Engineer: The target is an ECF-subfamily RNA polymerase sigma-70 factor from Kosakonia: MQLTDDQIRQVMPHLQRFALWLTRNPHSAEDLVQSCLTKALTRRPDNDGAESLRAWLFAILYRQFIDGERRRKRYMKLLSFFTGEEAFSDSSESLAIADDTLALFATLPTEYRVILLLVSVEGLSYKEVAATLDIPTGTVMSRLSRARKMLHEKLEGKVTPLPLRRLK

The starting minibinder is: MDIKDILQLVLSALSYDGEVKKSENENGDLILDYKKGDKEFTVVVTKEELEELAKINNIVEIYLELKEKVEEVEEKQ

Where do they meet?

Analyst: On a mostly helical site. In binder helix 1, L9 lies against target W21, F105 and V121, and D5 forms a salt bridge with target R17. Binder S15, Y16 and G18 gather around target R148. In binder helix 3, I59 meets target T101, F105 and L155, while Y63 and K67 engage target E156. All structures and outcomes here are predicted, and none is measured.

Engineer: What do binder substitutions S15Q and Y63V do?

Analyst: Computed binding goes down sharply. Q15 loses serine's hydrogen bonds to target R148. V63 still touches target L155 and V159 but cannot reproduce tyrosine's hydrogen bonds to H152 and E156. Either loss could be responsible.

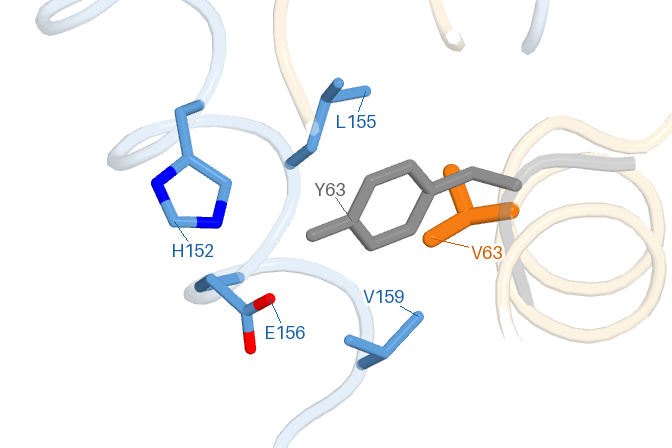
Binder Y63V is shown with the old side chain gray, the new one orange, and target H152, L155, E156 and V159 blue. Throughout, dashed lines are the polar contacts of just the one model drawn; the text counts only contacts that most of the models share.

Engineer: And L9F with E68D?

Analyst: That variant is predicted to bind far worse. F9 keeps leucine's partners and adds target L116 and L117, but binder S15 loses its hydrogen bonds to target R148. Position 68, in helix 3, makes no steady contact either way, so the bulkier ring may be shifting helix 1.

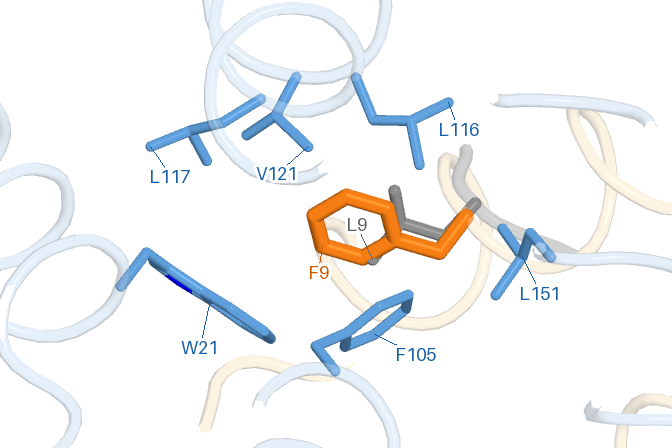
Binder L9F is shown among target W21, F105, L116, L117 and V121.

Engineer: How about I59F and K67L?

Analyst: The calculation strongly disfavors them, and finds no reliable docking. Phenylalanine may crowd the space beside target T101, F105 and L155, while leucine cannot form lysine's salt bridge with target E156.

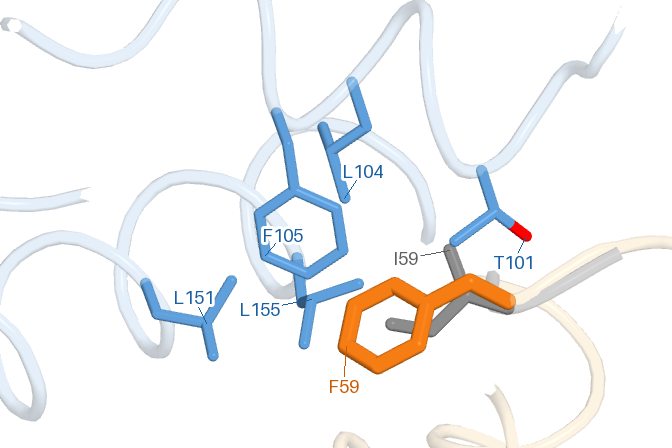
Binder I59F is laid onto the earlier pose beside target T101, F105 and L155.

Engineer: What about I59V and K67Q at those positions?

Analyst: The modelled interaction gets much weaker. The shorter V59 keeps target L155 and gains L104, but loses T101 and F105. Q67 replaces the salt bridge to target E156 with a hydrogen bond. This variant alone cannot separate those effects.

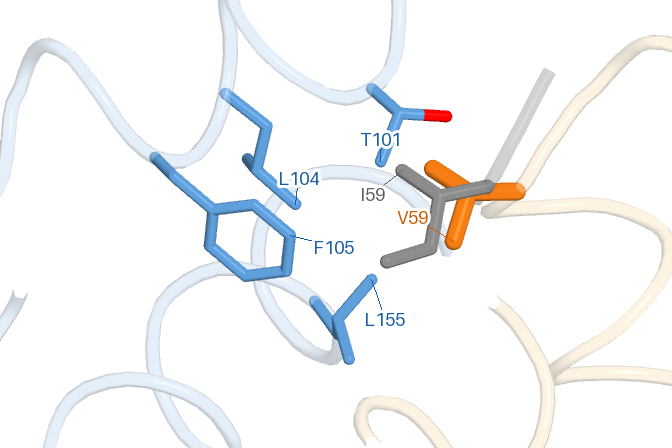
Binder I59V appears with target T101, L104, F105 and L155.

Engineer: What happens with S15Q, Y16S, N58Y and I59E?

Analyst: They are predicted to destabilize the complex greatly, leaving no trustworthy pose. Plausible costs include putting a charge at position 59, near hydrophobic target F105 and L155, and removing the Y16 ring from target R148, K149 and H152.

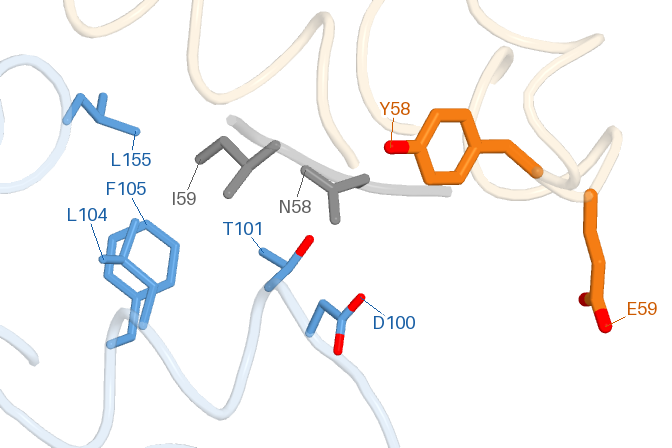
Binder I59E and N58Y are laid onto the earlier pose near target D100, T101, F105 and L155.

Engineer: And L64Q with K67A, in helix 3?

Analyst: Computed binding is about unchanged, so the starting design remains the incumbent. Q64 touches target V159 as leucine does, while A67 gives up the salt bridge to target E156. That bridge seems dispensable, which points toward position 59 as the likelier problem in the earlier pairs.

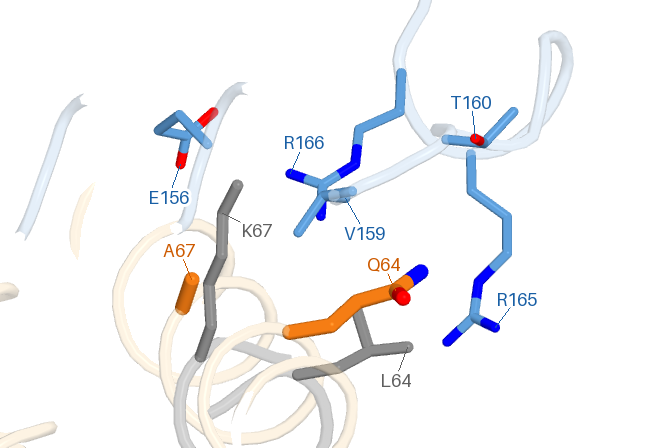
Binder L64Q and K67A are drawn with target E156, V159 and T160.

Engineer: What of D38K, N57D, V60T and E68K?

Analyst: The calculation has no real preference, and the incumbent stays. T60, similar in shape to valine, still rests against target K158. The charge changes fall at binder positions with no steady target contact, which may explain their tolerance.

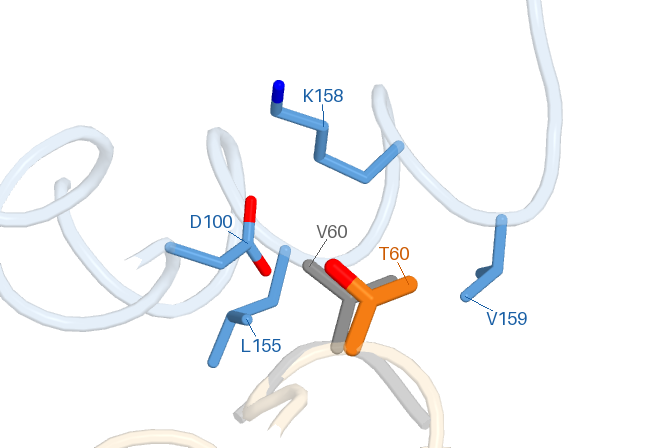
Binder V60T is shown near target D100, L155, K158 and V159.

Engineer: How do M1P and Q8N fare?

Analyst: This variant is predicted to bind better and becomes the incumbent. At the binder's N-terminus, proline keeps methionine's contact with target W21 and adds D99 and L102. In helix 1, Q8 only grazes target S120 and V121, whereas the shorter N8 sits against S120 and hydrogen-bonds to its backbone. Either closer fit could account for the gain.

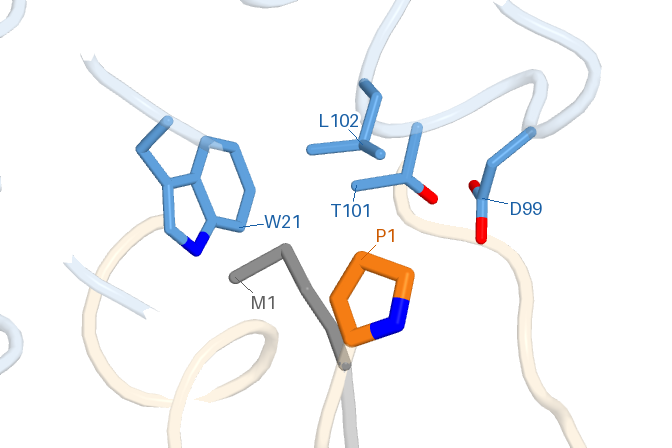
Binder M1P appears beside target W21, D99, T101 and L102.

Engineer: On that background, what do I6S and A13M do?

Analyst: Computed binding drops steeply, with no dependable pose. Both lie in helix 1. Serine may forfeit isoleucine's packing against target T101, and methionine may be too long for alanine's place against target L151 and H152.

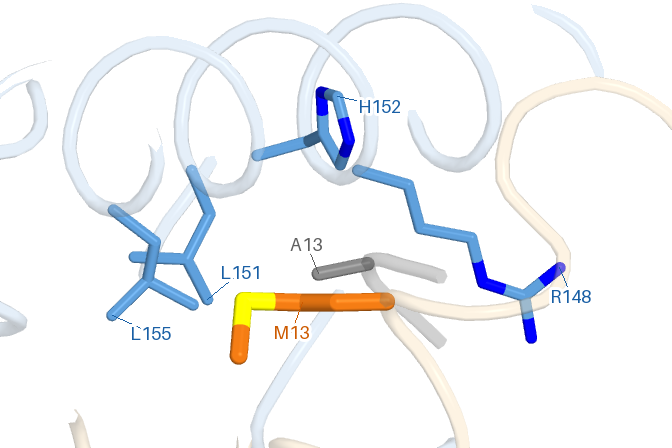
Binder A13M is drawn with target R148, L151, H152 and L155.

Engineer: And D5M, S15H, G18F and N58V?

Analyst: The set is heavily disfavored by the calculation, and the binder's placement becomes uncertain. Methionine cannot keep the salt bridge to target R17, and rings at binder positions 15 and 18 may obstruct the hydrogen bonding to target R148. No single cause is isolated.

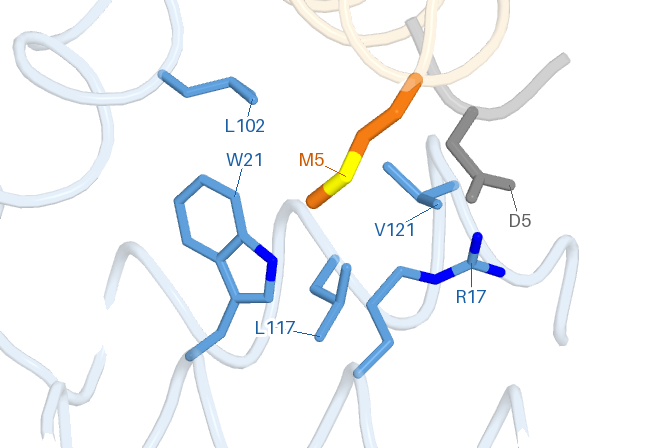
Binder D5M is shown with target R17, W21 and V121.

Engineer: What about S15G, Y16N, N58Y and V60A?

Analyst: They are predicted to bind far worse, without a convincing pose. The smaller side chains at 15, 16 and 60 may withdraw support from target R148, H152 and K158, and glycine may loosen helix 1. Y58 also adds bulk to a loop that only brushes target D100 and T101.

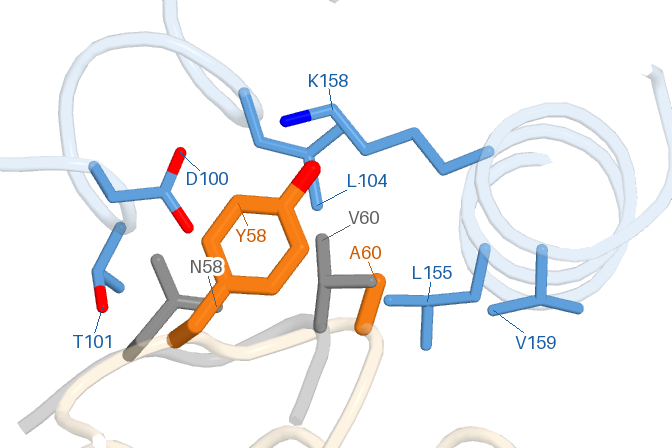
Binder V60A and N58Y appear near target D100, T101 and K158.

Engineer: How does S12A with E75A compare?

Analyst: The modelled interaction holds about level, so neither is kept. In the incumbent, S12 of helix 1 hydrogen-bonds to target S120 and, through backbone, R148. Alanine only skims those residues and target L116, so the bonds appear to add little. Binder position 75 has no steady contact before or after.

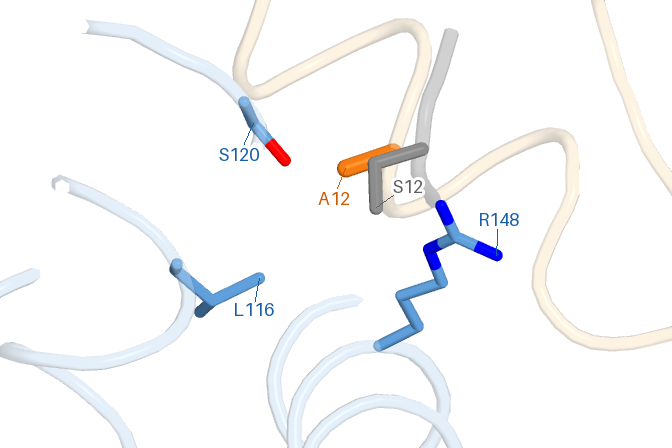
Binder S12A is shown beside target L116, S120 and R148.

Engineer: And D5Q, I6W, I59V and K67M?

Analyst: Together they are predicted to destabilize the complex severely, and no reliable arrangement emerges. The neutral replacements at 5 and 67 cannot form salt bridges with target R17 and E156. Resizing both isoleucines may also spoil the fit around target T101.

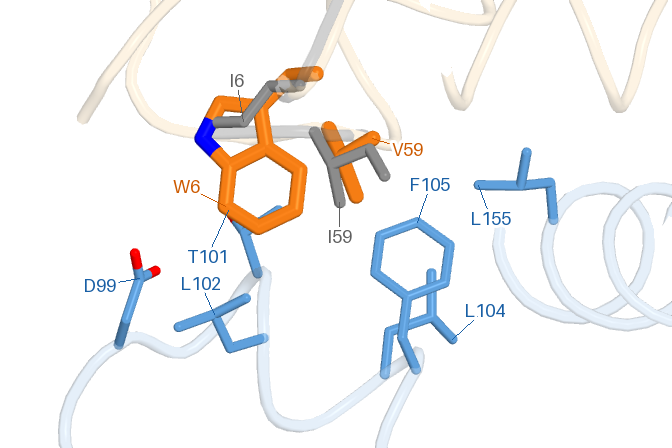
Binder I59V and I6W are drawn with target T101, L102, F105 and L155.

Engineer: What do N8S and V60W give?

Analyst: Computed binding goes down. S8 loses asparagine's hydrogen bond to the backbone of target S120. W60 keeps target K158 and spreads onto D100, L104, L155 and V159. That wider contact either fails to offset the lost bond or carries its own cost.

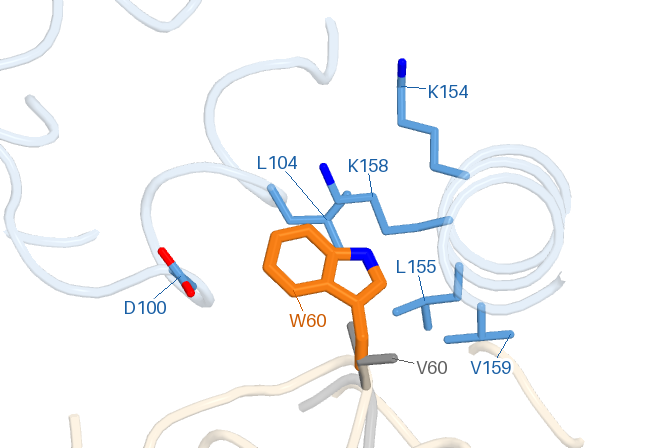
Binder V60W appears among target D100, L104, L155, K158 and V159.

Engineer: What about S12A, G18A, K36R and K67R?

Analyst: The modelled interaction gets stronger, and this variant becomes the incumbent. R67 keeps the salt bridge to target E156 and also lies against it. A12 loses serine's hydrogen bonds, A18 loses the loop's backbone hydrogen bond to target R148, and position 36, in strand 2, still has no steady contact. Arginine's broader charged group at 67 may help, but the contacts do not fully explain the gain.

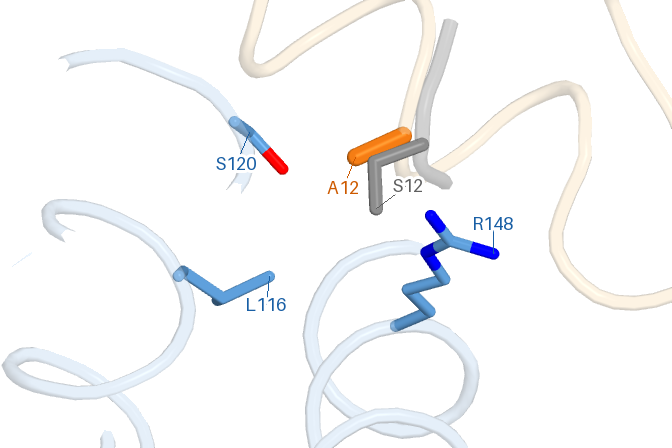
Binder S12A is drawn with target L116, S120 and R148.

Engineer: Which design is best overall?

Analyst: That incumbent, carrying M1P, Q8N, S12A, G18A, K36R and K67R, is predicted to bind far better than the start, with a confidently modelled interface: PDIKDILNLVLAALSYDAEVKKSENENGDLILDYKRGDKEFTVVVTKEELEELAKINNIVEIYLELREKVEEVEEKQ

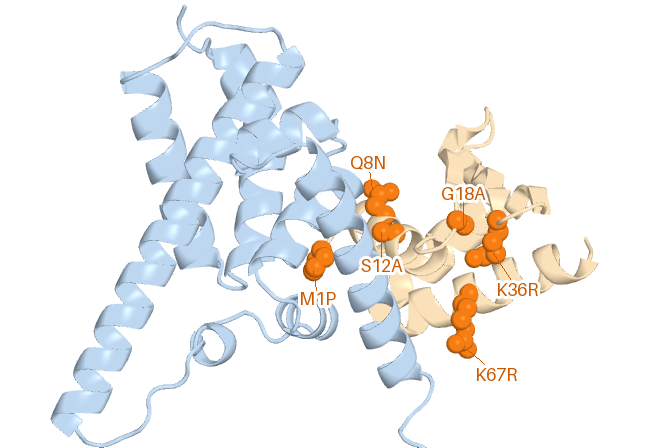
The whole final complex shows the target pale blue, the binder pale orange, and side chains that differ from the start as orange spheres.

Engineer: So what does this target want from a binder?

Analyst: The predictions favor closely sized hydrophobic side chains: binder I6 and I59 around target T101, L9 against target W21, F105 and V121, and a small A13 against target L151 and H152. They also favor keeping binder Y16 along target R148 and K149, Y63 hydrogen-bonded to target H152 and E156, and an acidic D5 opposite target R17. The computed gains come with binder P1 near target W21 and L102, the short amide of N8 at target S120, and R67 at target E156.

Binder positions 12, 60 and 64 tolerate modest changes. The calculation disfavors variants that enlarge the hydrophobic residues or replace binder I59, S15 or either interface tyrosine, although S15 has no steady contact in the final model. Because every variant combines substitutions, each single-position preference remains an inference.